Target, a DUF4276 family protein: MERRPLFIFVEGEDDERFFSTVVVPLVRDRYTARIVKWRRMRKEKIENYLRSAEGMGAEYIFVADIDTSKSVREKKRKIKKEVRNIKMDRIAVVVREIESWYLAGLDKDAERELRIPHFERTDELTKEKFDSIMPERFAPRRDFMVEILKRFSVEVAERKNGSFREFMEKFVK

Starting minibinder: MTEKELVKKVEKFDEESSDEEIKDFVIAIVESDLSIQKKKYLLAILFMNVGPGSEPFAVNVVKYLEKKQ

Predicted starting complex, target first:
């Protein structure tokens, strides 16, 4: 089966690391995936990238944190207003921030091994909470994120974070 | 050119690349032994890198490739 091109638009480096480590391996039997970081791109450039992908018959996923929006739907509408050619059904919203998806993949054994608190759910977990629980032995922050991904379980993350479960159901499975 | 060489070269294109350079590279991709999906992948990256002025040309190239299968 010939693999189709897939472009995954993510905000920044932490998101790129998560998607390249966790998500790309899960879709590589169906897609040749490429990650594009969009945070520093102007809206016109993002629009050109989406147009170029679609013009070549490629698929894309546009990933963004929920940020200050009150709902996933509100966030998608804000993005559509700013990136006018985006297809709303190709937007994936992270709730609350990518750090919550990182922590969602840790079962109790992984939490104990990394010496962090137990979380049953990460849906309300923030970047500030993530920074506050990081053990000092893992400074800088990047090293801690790498250690999390070594122990990451997709099945655990689907139980702990609703937006990750929805992402998996819609774009991966 | 191999896929690896084409991927490496496509990254060198930008908004300052000449139309002649772009045209020559499109021809190299189209005439390569790569599958149509790999050609589409490289063409998408090329047109992302060079900007919006080439989009109508890109669509015609994809239609041409699909007819040749």
């Amino acid at each position: 089966m010939e693999r189709r091109p897939l472009f995954i638009f993510v905000e920044g480096e932490d998101d790129e690391r998560f998607f390249s480590t966790v998500v790309v391996p899960l879709v590589r039997d169906r897609y040749t995936a490429r990650i594009v970081k969009w945070r520093r791109m102007r809206k016109e450039k993002i629009e050109n990238y989406l147009r170029s992908a679609e013009g070549m018959g490629a698929e894309y996923i546009f990933v963004a944190d929920i940020d200050t929006s009150k709902s996933v739907r509100e966030k998608k509408r804000k993005i559509k207003k700013e990136v006018r050619n985006i297809k709303m059904d190709r937007i994936a919203v992270v709730v609350r921030e990518i750090e919550s998806w990182y922590l969602a993949g840790l079962d109790k054994d992984a939490e104990r091994e990394l010496r962090i608190p137990h979380f049953e759910r990460t849906d309300e977990l923030t970047k500030e909470k993530f920074d506050s629980i990081m053990p000092e032995r893992f400074a800088p922050r990047r090293d801690f994120m790498v250690e999390i991904l070594k122990r990451f379980s997709v099945e655990v993350a689907e139980r702990k974070n609703g937006s990750f479960r929805e992402f998996m159901e819609k774009f991966v499975k | 050119m191999t896929e690896k060489e084409l991927v490496k070269k496509v990254e060198k294109f930008d908004e300052e690349s000449s139309d002649e350079e772009i045209k020559d590279f499109v021809i190299a991709i189209v005439e390569s032994d790569l599958s149509i999906q790999k050609k589409k992948y490289l063409l998408a990256i090329l047109f992302m890198n060079v900007g919006p002025g080439s989009e109508p040309f890109a669509v015609n190239v994809v239609k041409y490739l699909e007819k040749k299968q």

All structures and binding outcomes described here are computed predictions, not measurements.

## Design 1: Gln37→Phe and Met48→Leu

What is the binding verdict on editing the starting binder with Gln37→Phe and Met48→Leu?

Result: Unfavorable, with much weaker predicted binding. Both positions lie in the binder's helix 3. Gln37 rests against the target's Glu2, Arg3 and Arg4, while Met48 fits among the target's Phe7, Tyr49 and Ala53. The variant cannot be placed reliably on the target. Phenylalanine may suit the charged patch poorly, and branched leucine may fit worse than flexible methionine, but their effects cannot be separated. The starting design remains the baseline.

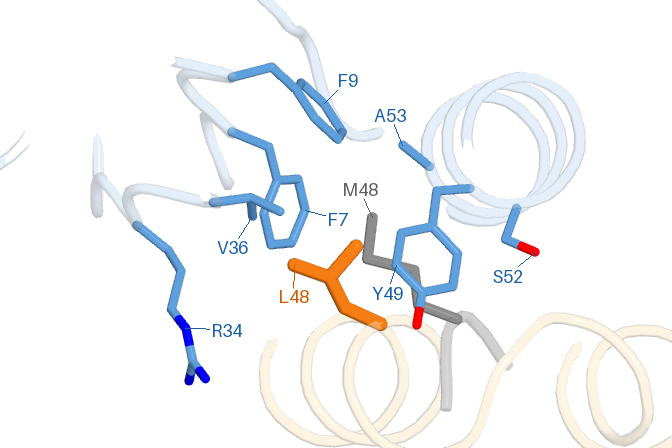
Met48→Leu, with the old side chain in gray, the new one in orange and target residues, including Phe7, Tyr49 and Ala53, in blue. Each close-up shows one of several predicted models, with close polar atoms joined by dashes; the text goes by what most predictions agree on, which may be fewer bonds.

## Design 2: Gln37→Glu

Does the Gln37→Glu variant retain less affinity for the target than the baseline?

Result: Yes, it is predicted to retain far less. Glutamate has nearly the shape of the glutamine that lies along the target's Glu2, Arg3 and Arg4, yet no dependable bound structure emerges. Despite the two arginines, a negative charge may be unwelcome so near Glu2. Gln37 stays.

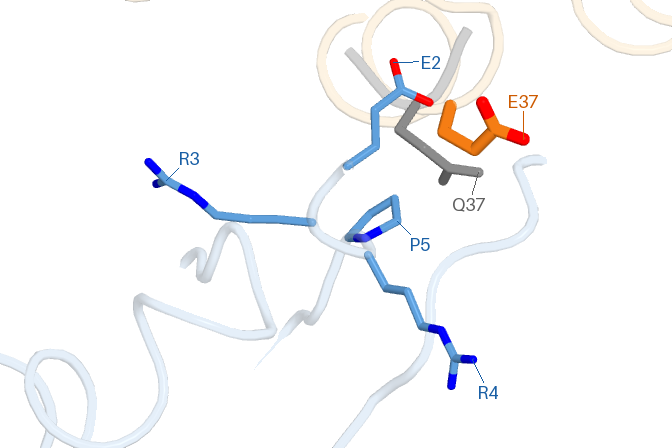
Gln37→Glu beside the target's Glu2, Arg3, Arg4 and Pro5.

## Design 3: Val62→Ala

How does Val62→Ala, in the binder's helix 4, look for binding?

Result: Promising, as predicted binding improves. Valine touches the target's Met56, and so does alanine, so the contacts alone do not explain the gain. Alanine favors a helix more than valine does, and its smaller size may let helix 4 settle more comfortably against Met56. This design becomes the baseline.

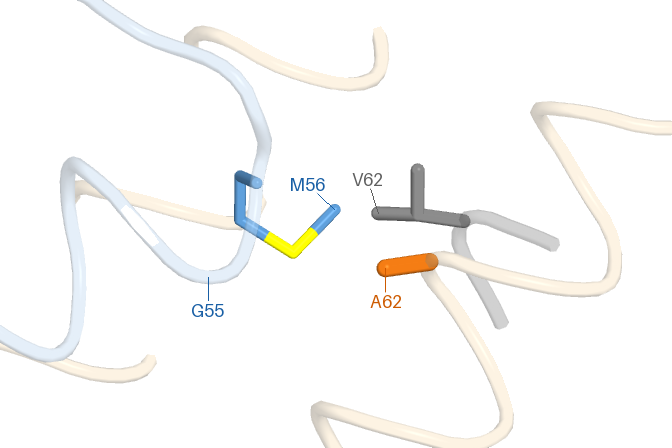
Val62→Ala beside the target's Gly55 and Met56.

## Design 4: Ser35→His

What does Ser35→His, in the loop before helix 3, do to the binder's affinity?

Result: It raises the predicted affinity. Serine makes a hydrogen bond to the target's Glu2, whereas histidine lies against that residue. The broader surface of the ring may make up for the lost bond. His35 joins Ala62 in the baseline.

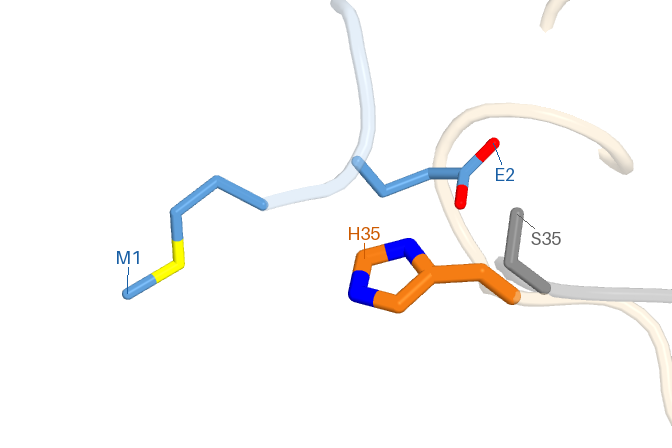
Ser35→His beside the target's Met1 and Glu2.

## Design 5: Gln37→Arg and Ile45→Lys

With Gln37→Arg and Ile45→Lys in helix 3, does the binder still hold onto the target as well as before?

Result: No, it is expected to hold on far less well. In the baseline, Gln37 meets the target's Glu2, Arg3 and Arg4, and Ile45 meets the target's Phe7 and Arg34. The variant's placement is too uncertain to reveal new contacts. Each edit brings a positive charge toward a target arginine, and lysine also replaces a hydrophobic partner of Phe7, so either could be responsible. Neither is kept.

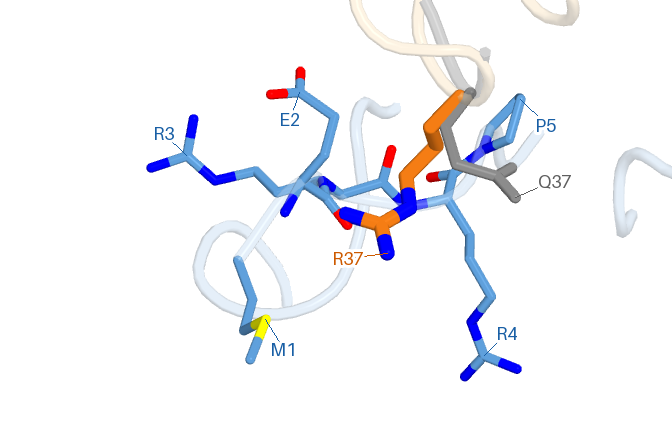
Gln37→Arg, with the variant laid onto the earlier design's pose, near the target's Glu2, Arg3 and Arg4.

## Design 6: His35→Ser and Pro56→Ile

Would the binder edits His35→Ser and Pro56→Ile together count as affinity-maturing?

Result: No, they sharply erode predicted affinity. Histidine leans on the target's Glu2, while the restored serine only grazes it. Binder position 56, in helix 4, has no lasting contact with the target as either proline or isoleucine. This design alone cannot apportion the loss between the two edits, and the baseline stands.

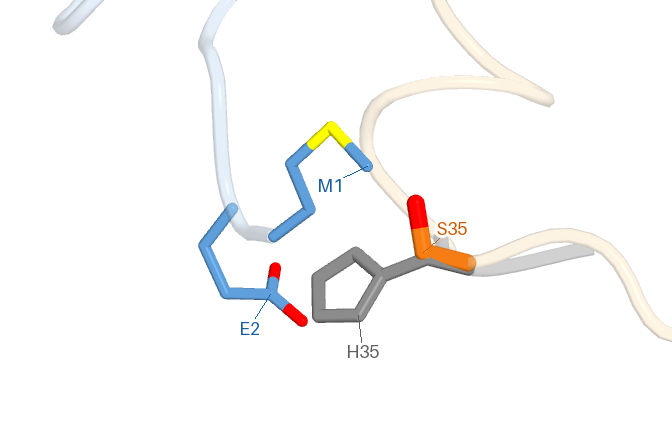
His35→Ser beside the target's Met1 and Glu2.

## Design 7: Leu42→Ile and Ser54→Ala

What is the verdict on Leu42→Ile in the binder's helix 3, paired with Ser54→Ala in helix 4?

Result: Favorable, with stronger predicted binding. Neither position consistently touches the target before or after, but contacts appear elsewhere. The binder's Lys38 gains a hydrogen bond to the target's Thr32, and the binder's Phe47 gains a backbone hydrogen bond with the target's Ser52. Lys38 also comes near the target's Arg3, a potentially repulsive pairing.

The edits may subtly adjust how the helices sit, though neither can be credited alone. Both pass into the baseline.

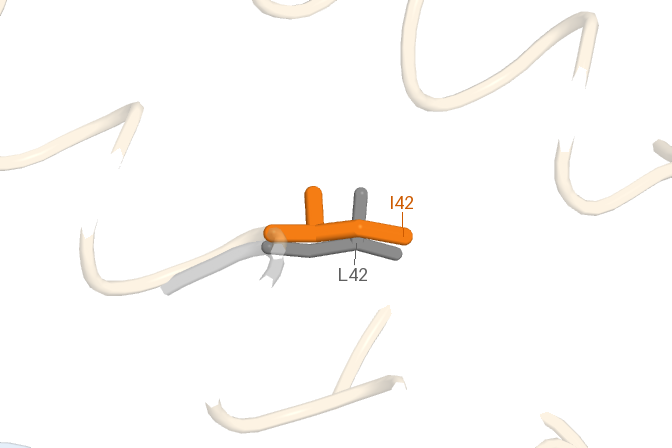
Leu42→Ile, with no target residue near enough to be drawn.

## Design 8: Pro56→Ile

Does a binder with Pro56→Ile as its only new edit retain less affinity than the baseline?

Result: Yes, its computed affinity is far lower. Neither side chain steadily engages the target, so direct contacts offer no explanation. Proline restricts the backbone and may help set the shape of helix 4. The outcome suggests that this edit could also account for much of the loss in design 6. Pro56 stays.

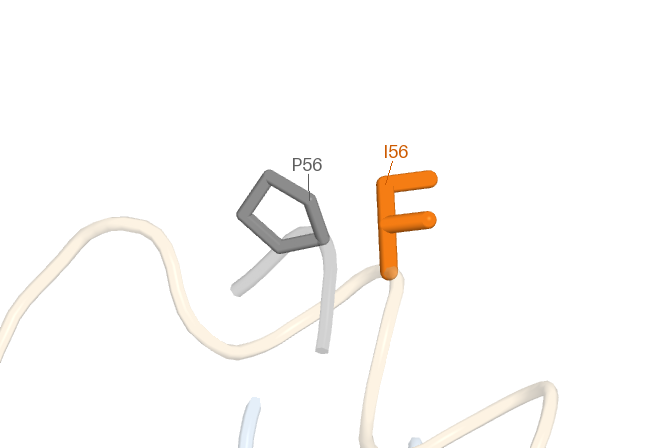
Pro56→Ile, with no target residue close enough to show.

## Design 9: His35→Ser

How does His35→Ser on its own look for binding?

Result: Unremarkable, with predicted binding about the same. Contact with the target's Glu2 again dwindles to a light touch, but at no clear cost. The advantage of histidine in design 4 may therefore depend on the rest of the binder, which now includes Ile42 and Ala54. The baseline keeps His35.

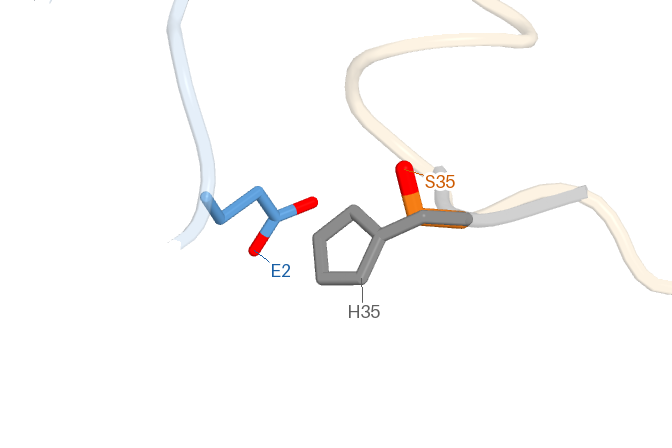
His35→Ser beside the target's Glu2.

## Design 10: Glu11→Lys

What does Glu11→Lys, in helix 1, do to the binder's affinity?

Result: It greatly lowers the predicted affinity. Glutamate forms a salt bridge with the target's Arg34. Lysine finds no stable partner, and the binder is modelled in a different pose. Reversing the charge turns attraction into likely repulsion, which suggests that the bridge helps orient the binder. Glu11 is retained.

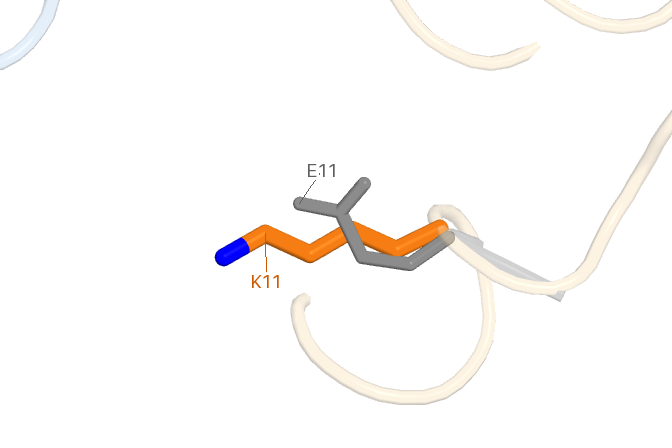
Glu11→Lys, with the old binder laid onto the new pose and no target residue near enough to be drawn.

## Design 11: Glu55→Asn

Does the Glu55→Asn variant hold onto the target as well as the baseline does?

Result: No, its predicted hold is much weaker. Glu55, in the binder's helix 4, forms a salt bridge with the target's Arg51. Asparagine is shorter and neutral, so it cannot supply that charge pairing, and the variant has no convincing bound arrangement. This bridge appears to be another anchor, and the edit is dropped.

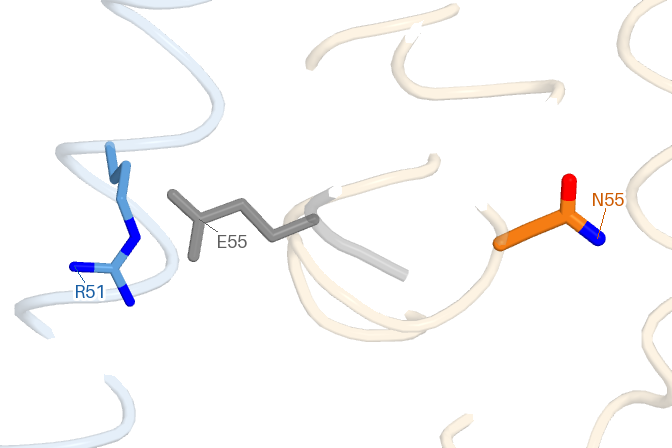
Glu55→Asn, with the variant laid onto the earlier design's pose, near the target's Arg51.

## Design 12: Met48→Ile

Would Met48→Ile be considered an affinity-maturing edit?

Result: No, predicted affinity erodes severely. The binder's Met48 nestles among the target's Phe7, Tyr49 and Ala53, and with isoleucine the complex cannot be modelled reliably. Hydrophobicity alone seems insufficient, as the site may need methionine's long, unbranched chain. That reading also fits leucine in design 1, although a second edit clouds that case. Met48 stays.

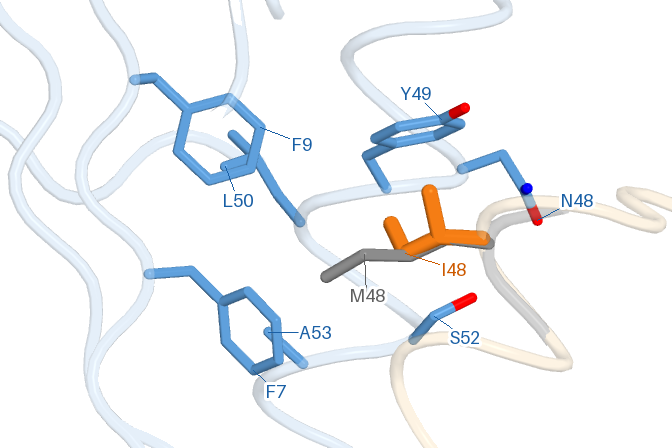
Met48→Ile, with the variant laid onto the earlier design's pose, among target residues including Phe7, Tyr49 and Ala53.

## Design 13: Ile45→Asp

What is the binding verdict on Ile45→Asp?

Result: Unfavorable, with far weaker binding expected. The binder's Ile45 sits against the target's Phe7 and Arg34. Aspartate might in principle pair with the arginine, but no trustworthy pose supports that. Lysine in design 5 also accompanies a large loss, so covering Phe7 with a nonpolar side chain probably matters more than adding a charge. The baseline is unchanged.

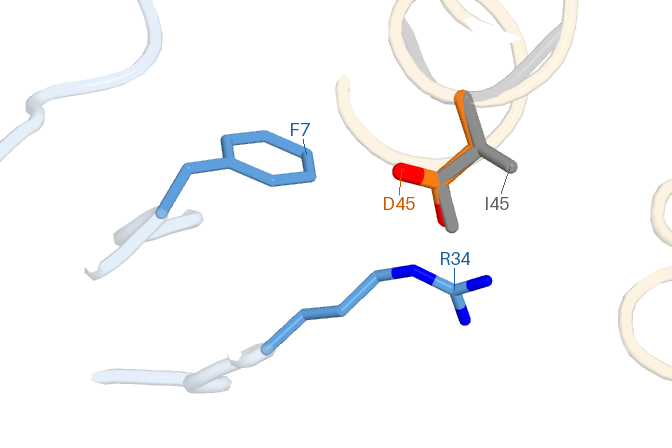
Ile45→Asp, with the variant laid onto the earlier design's pose, near the target's Phe7 and Arg34.

## Design 14: Gln37→Glu

Made on the present baseline, does Gln37→Glu leave the binder with less affinity?

Result: Yes, with far less predicted affinity, as in design 2. This time the new contacts can be read: glutamine touches the target's Glu2, Arg3 and Arg4, whereas glutamate touches only Glu2. It loses both arginines and remains beside a like charge, supporting the inference that a neutral amide suits this patch better. The edit is not kept.

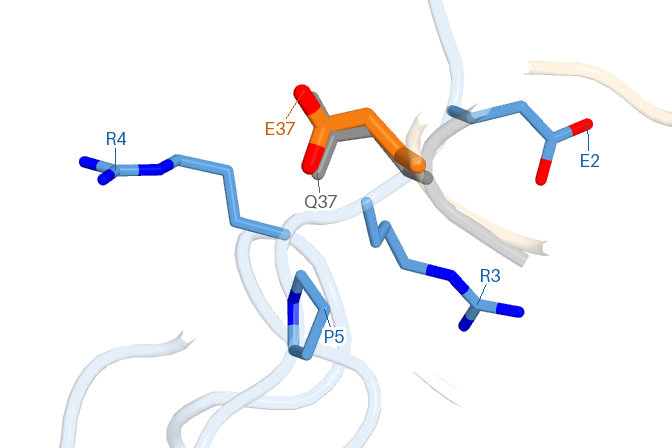
Gln37→Glu near the target's Glu2, Arg3, Arg4 and Pro5.

## Design 15: Ala44→Tyr

How does Ala44→Tyr, in the binder's helix 3, look for binding?

Result: Poor, as predicted binding deteriorates greatly. Alanine's methyl group tucks against the target's Phe7 and Met56, and the tyrosine variant finds no well-defined place on the target. A large ring probably has no room here and would push the helix away. Ala44 remains.

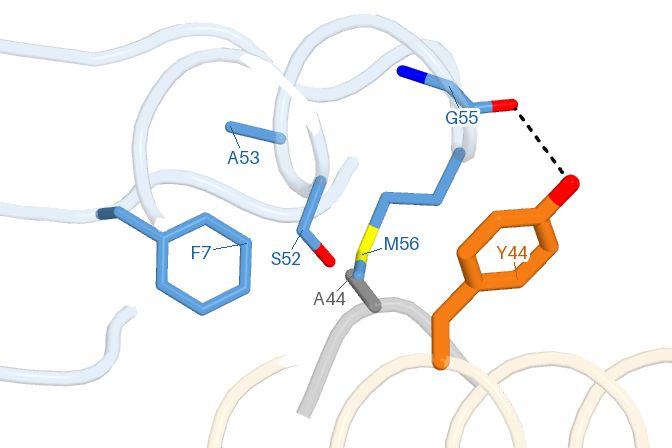
Ala44→Tyr among target residues including Phe7, Ala53 and Met56.

## Design 16: Glu55→Gly and Pro56→Ile

What do Glu55→Gly and Pro56→Ile together do to the binder's affinity?

Result: They lower the computed affinity steeply. The salt bridge to the target's Arg51 gives way to a faint contact from glycine, and binder position 56 still has no steady partner. The binder's Lys38 now touches the target's Glu2, and its Met48 gains a backbone hydrogen bond with the target's Ser52, but these evidently do not compensate. Designs 8 and 11 suggest that both edits could contribute, and neither is carried forward.

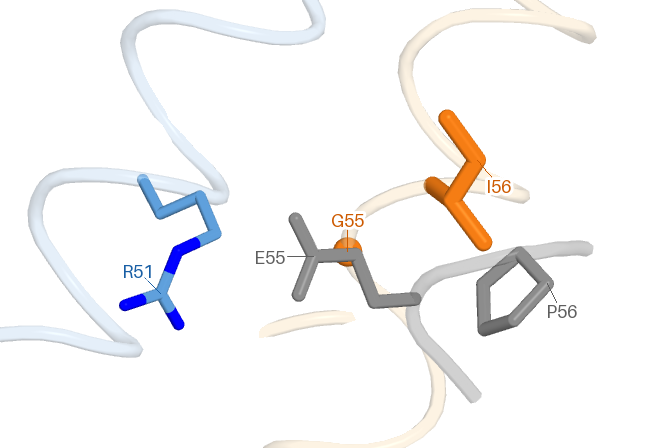
Glu55→Gly and Pro56→Ile, shown with the target's Arg51.

## The final design

The best design overall is design 7, which carries Ser35→His, Leu42→Ile, Ser54→Ala and Val62→Ala. It is predicted to bind far better than the starting design, and its interface is modelled with confidence.

Final sequence: MTEKELVKKVEKFDEESSDEEIKDFVIAIVESDLHIQKKKYILAILFMNVGPGAEPFAVNVAKYLEKKQ

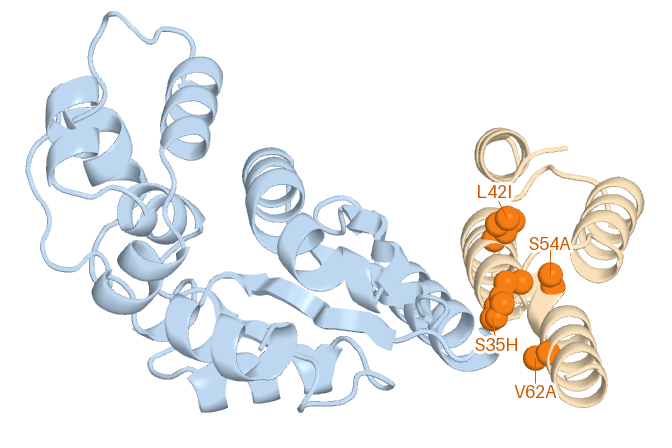
The whole final complex, with the target in pale blue, the binder in pale orange and the side chains that differ from the start as orange spheres.

## What this target wants from a binder

The predictions favor a hydrophobic face on the binder's helix 3 that covers the target's Phe7 and Met56. It works best with a small Ala44, a nonpolar Ile45 and a long, flexible Met48. The binder's Lys40, Tyr41, Leu43 and Phe47 also line this surface, though no edit tests them.

Around that core, the predictions favor glutamates at binder positions 11 and 55, paired with the target's Arg34 and Arg51 respectively, and a neutral Gln37 against the target's Glu2, Arg3 and Arg4. They also favor a small Ala62 and, away from direct contact, Pro56 and the combination of Ile42 with Ala54. The binder's His35 helps in one setting but is about equal to serine in the final one.

The edits to avoid, on these predictions, are those that add bulk at binder position 44, put a charge at 37 or 45, introduce branching at 48, break either salt bridge or replace Pro56 with isoleucine.